The target was the head-tail adaptor protein from Xanthomonadaceae.

Target sequence: MTYTAQQLRHRVTFQRLMQVVDEETGYRTEEWVRVAEAFARMDPMVGRERLLSEAIRSEEVTKFTTRWLDGITPADRLVHRGQFWNMHSVVDVGGLRREMLIYATKI

Starting binder sequence: QRLDELLGGDPARRERQREIVRESPAPNQVEAVRRLKRELEAEGASEAAAFQFLADVFENDVRPRLERAQQ

Modelled complex:
Amino acid sequence: MTYTAQQLRHRVTFQRLMQVVDEETGYRTEEWVRVAEAFARMDPMVGRERLLSEAIRSEEVTKFTTRWLDGITPADRLVHRGQFWNMHSVVDVGGLRREMLIYATKI
Amino acid sequence: QRLDELLGGDPARRERQREIVRESPAPNQVEAVRRLKRELEAEGASEAAAFQFLADVFENDVRPRLERAQQ
Repeated sequence: MTYTAQQLRHRVTFQRLMQVVDEETGYRTEEWVRVAEAFARMDPMVGRERLLSEAIRSEEVTKFTTRWLDGITPADRLVHRGQFWNMHSVVDVGGLRREMLIYATKI
Repeated sequence: QRLDELLGGDPARRERQREIVRESPAPNQVEAVRRLKRELEAEGASEAAAFQFLADVFENDVRPRLERAQQ
């Protein structure tokens, strides 16, 4: 199976929870800050991958495949067309730092 | 890379765990993965760390084997 640029058609952004200081009050708050964006392929879980659905306790796990982005972790969240996604894993495909595979569920 | 930091374990142990799942016959692979999940949790891994390791095993050990067997 060969991936093409058209298969990576979904624009996604990644957000990180950060402490932000309110300049007017000096109070520290936590805000989700955009830290990256990429195009992704979206696929359903198939075959034996459904075991991962049991570990997450969710039947609606989606796979996102994007170019490798250094620093993205499951503590970040993925945003696609206004929908927030919890990322449960970020896998370096083949260990080559060329692609990353993300198993995620809708929030 | 960061899996050793998340799990805090001996790299040789992690490689043996991956090998057991990778070498399991297809009918037994579901149980091998379940056993690995239980083993990681018994070692004190957080749910997040255990899932990250399992997902890596699926993508880098299990999926390539299944794709070769079906091609």

All structures and binding effects described here were predicted, and none was measured experimentally.

## Design 1: R34E, F51Y and L66I

Together, R34E, F51Y and L66I were a predicted loss for binding relative to the starting binder, which served as the first reference. Neither sequence could be placed reliably on the target, so contacts offered no explanation.

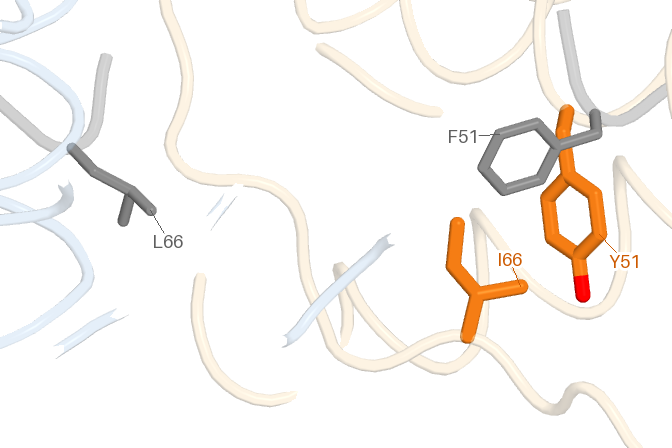
F51Y and L66I, with the old binder overlaid on the new pose; throughout, old side chains are gray, new ones orange and any target residues blue. The close-ups each come from a single predicted structure, whose polar contacts are dashed; only those that persist from model to model count as bonds in the text.

## Design 2: E19R

With E19R, predicted binding stayed level with the reference. The charge reversal in helix 2 gave Arg19 no lasting target contact and was not kept.

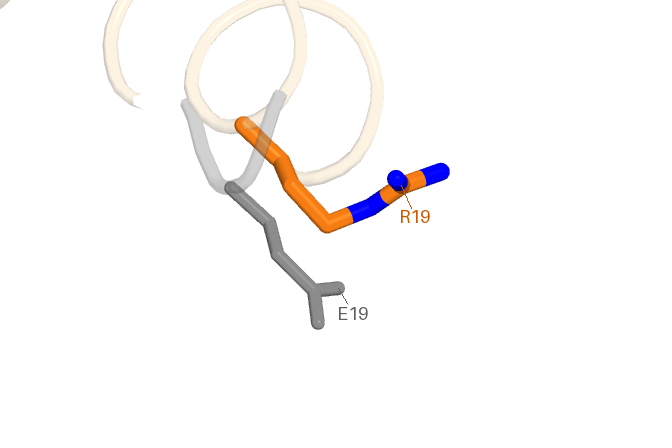
E19R, with no target residue near enough to draw.

## Design 3: R34W, F51L and R63K

R34W, F51L and R63K were jointly expected to weaken binding. The binder's placement remained uncertain, leaving the loss unexplained, and all three were discarded.

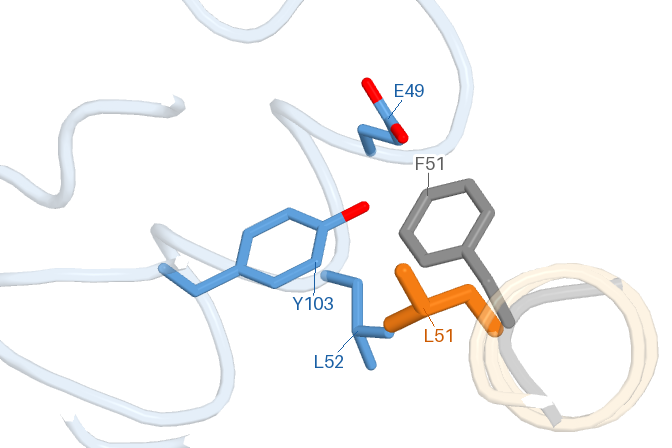
F51L near target Glu49, Leu52 and Tyr103, with the old binder overlaid on the new pose.

## Design 4: F51E

F51E was predicted to be binding-neutral. Exchanging an aromatic ring for a carboxylate in helix 4 left the pose unresolved, and Phe51 was retained.

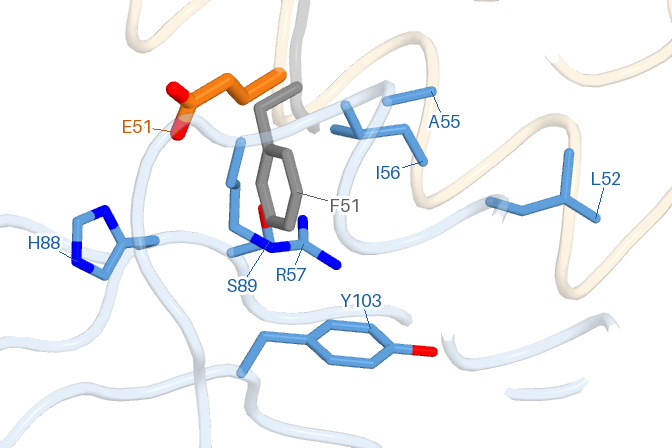
F51E near target Ala55, Ile56, Arg57 and His88.

## Design 5: F51I

With F51I, predicted binding rose above the reference. The binder now adopted a defined pose, with Ile51 resting against target Ala55, Ile56 and His88. A compact, branched hydrophobic side chain probably suited this largely nonpolar patch better than bulky phenylalanine or charged glutamate. This design became the reference.

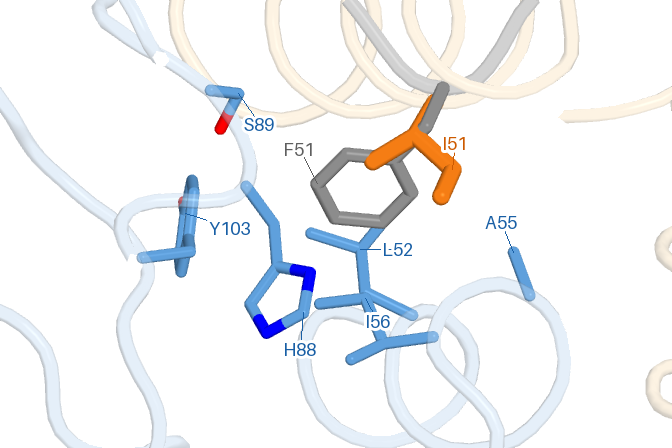
F51I near target Ala55, Ile56 and His88.

## Design 6: V21F, R22A and V30A

V21F, R22A and V30A together were expected to weaken binding. In the reference, Val21 had grazed target Arg48, Arg22 had made a backbone hydrogen bond to it, and Val30 in helix 3 had packed against target Glu54. The mutant lacked a reliable pose and was set aside, with no single mutation identifiable as the cause.

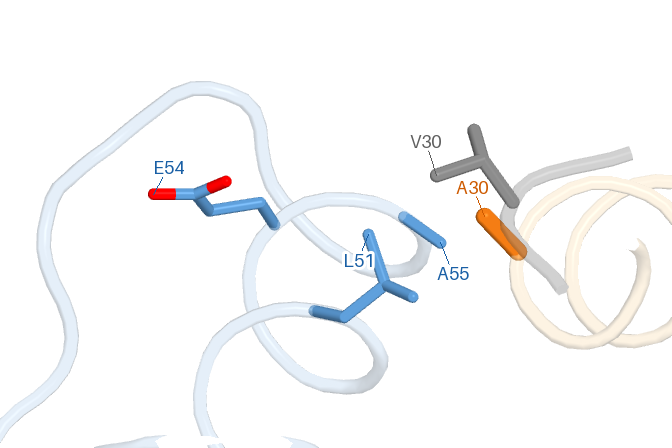
V30A near target Leu51, Glu54 and Ala55.

## Design 7: E19R and Q29L

E19R with Q29L was a predicted gain for binding. Position 19 stayed off the interface, while Leu29 in helix 3 lay against target Leu51, as Gln29 had. Pairing two leucines plausibly improved this contact, although Q29L was not tested alone.

Elsewhere, binder Phe58 and Arg63 reached target Glu49, and Glu59 traded packing on target Val93 for a hydrogen bond to Tyr103. The Arg22 hydrogen bond and Val30's contact with Glu54 were lost. Both mutations were carried forward.

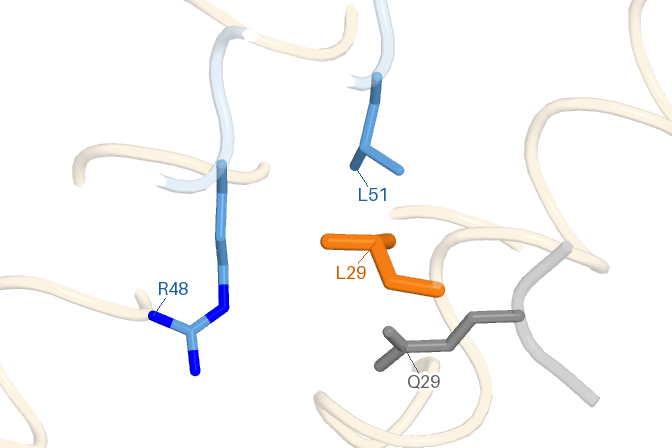
Q29L near target Arg48 and Leu51, with the old binder overlaid on the new pose.

## Design 8: E5G, Q17A and S24T

With E5G, Q17A and S24T, predicted binding went up. Positions 5 and 17 made no persistent target contact before or after. In the loop following helix 2, Thr24 formed a backbone hydrogen bond to target Arg48 that Ser24 had lacked. Binder Val21 and Arg22 gained similar bonds, and Val21 also met target Leu52.

Binder Arg34 lost a salt bridge to target Glu54, while Lys37 left both Ala55 and the like-charged Arg57. The bonds around Arg48 may explain the gain, but no mutation could be credited individually. All three entered the reference.

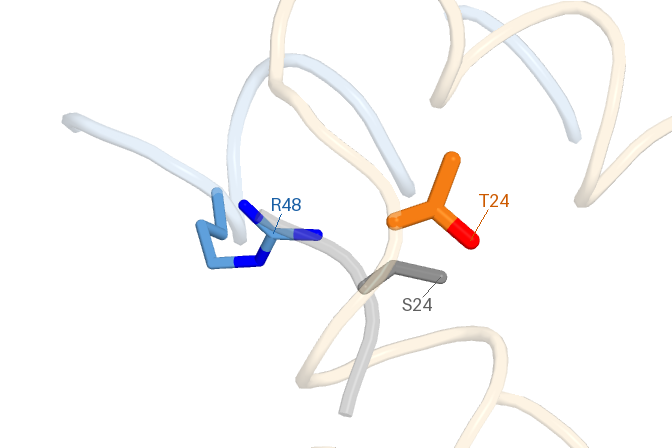
S24T near target Arg48, with the old binder overlaid on the new pose.

## Design 9: L54F

L54F was expected to weaken binding. Leu54 in helix 4 had only brushed target Leu52 and Ile56, and Phe54 made equally marginal contact with Leu51, Leu52 and Ala55. The larger ring apparently added bulk without useful packing, and leucine was kept.

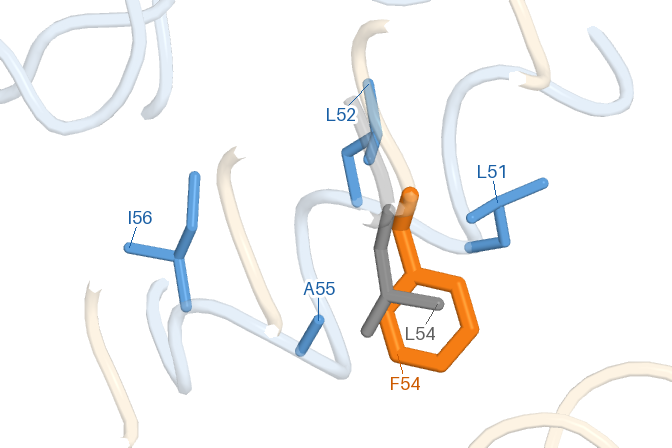
L54F near target Leu51, Leu52, Ala55 and Ile56.

## Design 10: L29V

L29V was a large predicted loss for binding. Leu29 had packed against target Arg48 and Leu51, whereas Val29 retained only Arg48. Valine was probably too short to reach both, suggesting that length mattered here as well as hydrophobicity. The reference was unchanged.

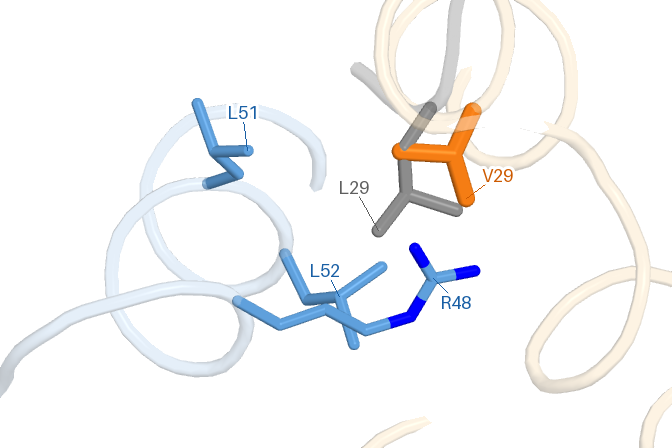
L29V near target Arg48, Leu51 and Leu52.

## Design 11: L29F, R34A and N60L

With L29F, R34A and N60L, predicted binding fell far below the reference, and no dependable pose remained. Leu29 had contacted target Arg48 and Leu51, Arg34 had rested on Ala55, and Asn60 in helix 4 had hydrogen-bonded to the backbone of Asp92 and Gly94. A leucine side chain cannot form such bonds, though its share of the loss was unknown. None of the three was kept.

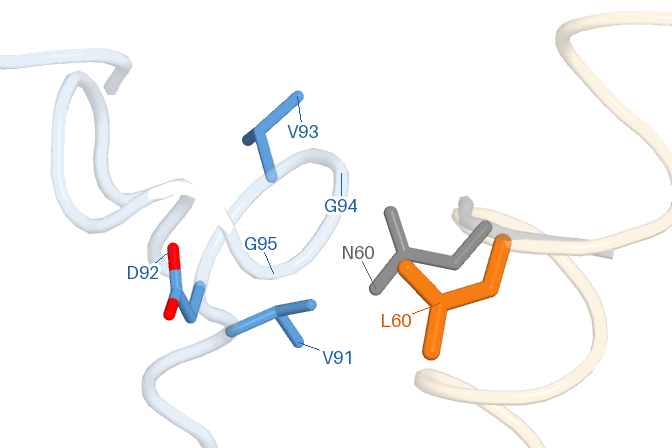
N60L near target Asp92, Val93 and Gly94.

## Design 12: R22Q, A26E and I51H

R22Q, A26E and I51H together were expected to weaken binding greatly. Previously, Arg22 had bonded to target Arg48, Ala26 had skimmed Arg48 and Leu51, and Ile51 had packed against Ile56 and His88. The mutant could not be positioned with confidence and was discarded. Polar histidine may have suited the Ile51 site poorly, but the three effects were not separable.

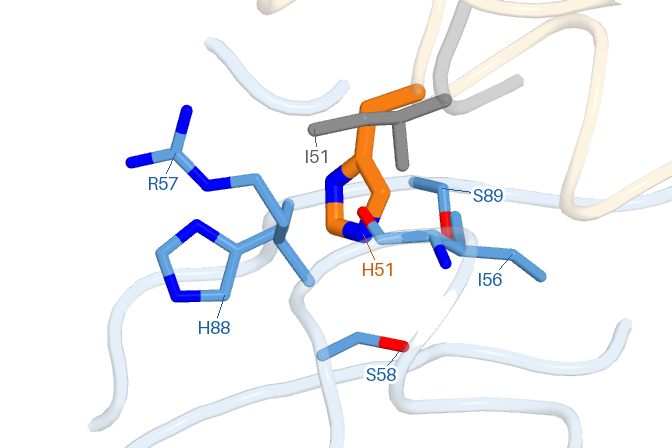
I51H near target Ile56, Arg57 and His88.

## Design 13: I20Y

I20Y was a large predicted loss for binding. Ile20 in helix 2 had lightly touched target Arg48, while Tyr20 made no sustained contact. Binder Arg22 and Thr24 lost their bonds to Arg48, and Val21 left target Leu52, suggesting that tyrosine had displaced this segment.

Binder Arg34 regained its salt bridge to target Glu54, and Lys37 bonded to the Ala55 backbone, but also approached the positive Arg57. Ile20 was retained.

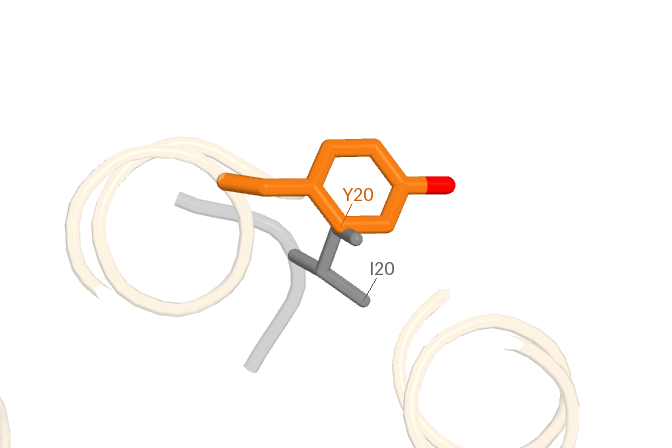
I20Y, with no target residue near enough to draw.

## Design 14: L29Y, E47D and R63V

With L29Y, E47D and R63V, predicted binding was about equal to the reference. Tyr29 kept leucine's contacts and added target Leu52. In helix 4, Asp47 lost glutamate's faint contact with target Arg57, and Val63 gave up both a salt bridge to Glu49 and an unfavorable proximity to Lys63.

Binder Arg34 gained a hydrogen bond to the target's Glu54 backbone, Glu59 moved from Val91 to Tyr103, and Val21 lost Arg48 and Leu52. These changes may have offset one another, and the design was not adopted.

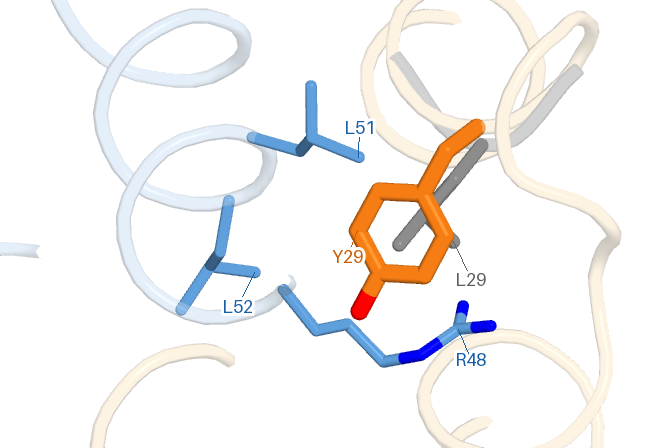
L29Y near target Arg48, Leu51 and Leu52.

## Design 15: G8L

G8L was expected to improve binding. Neither residue at this helix 1 position engaged the target, and the only new contact, binder Asp56 against target Val91, did not clearly explain the gain. Leucine favors helices more than glycine does and may have steadied the fold. The mutation was carried forward.

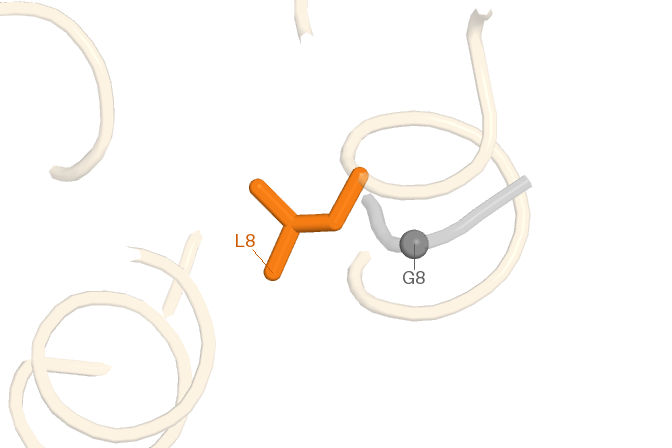
G8L, with the old binder overlaid on the new pose and no target residue near enough to draw.

## Design 16: A26E

A26E was a predicted gain for binding. Where Ala26 in helix 3 had only skimmed target Arg48 and Leu51, Glu26 packed against Leu51, probably through the methylene groups of its longer side chain. Binder Glu47 also formed a salt bridge with target Arg57. The mutation was kept, and its benefit here suggested that it had not driven the loss in design 12.

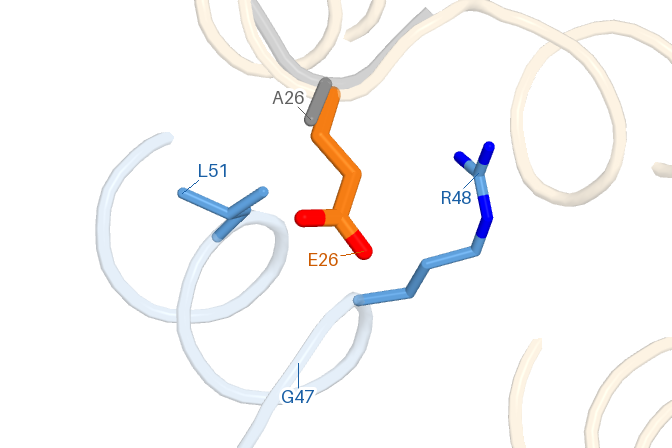
A26E near target Gly47, Arg48 and Leu51.

## What the predictions favored

Design 16 was the best overall, with a confidently modelled interface and far better predicted binding than the start. It carried E5G, G8L, Q17A, E19R, S24T, A26E, Q29L and F51I.

Final binder sequence: QRLDGLLLGDPARRERARRIVRETPEPNLVEAVRRLKRELEAEGASEAAAIQFLADVFENDVRPRLERAQQ

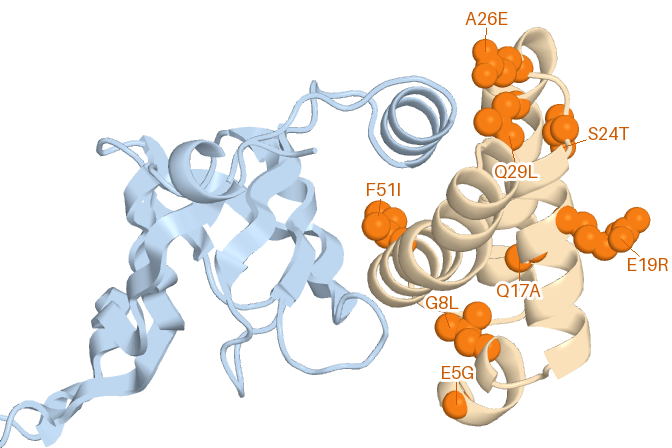
The final complex, with the target pale blue, the binder pale orange and the mutated side chains as orange spheres.

The predictions favored covering the target's helix from Arg48 to Ile56 with closely fitting, mostly nonpolar side chains. The clearest preferences were for compact, branched isoleucine at binder position 51, against target Ile56 and His88, and for a side chain at 29 long enough to span Arg48 and Leu51, as leucine was. Glutamate was preferred to alanine at 26. Binder Val30, Val33, Arg34 and Phe58 completed this packing, while Val21, Arg22 and Thr24 held target Arg48 through backbone hydrogen bonds.

Helix 4 also covered the neighboring strands, with Ala55 on target Tyr103 and Glu59 against Val91, Val93 and Leu101. Polar Gln52 and Asn60 bonded to the target backbone at Val90, Asp92 and Gly94, and Glu47 and Arg63 paired with the oppositely charged Arg57 and Glu49. None of these helix 4 residues was tested singly.

The predictions argued against shortening binder position 29 to valine and against aromatic replacements for Ile20 and Leu54. Phenylalanine and glutamate were both poorer choices than isoleucine at 51.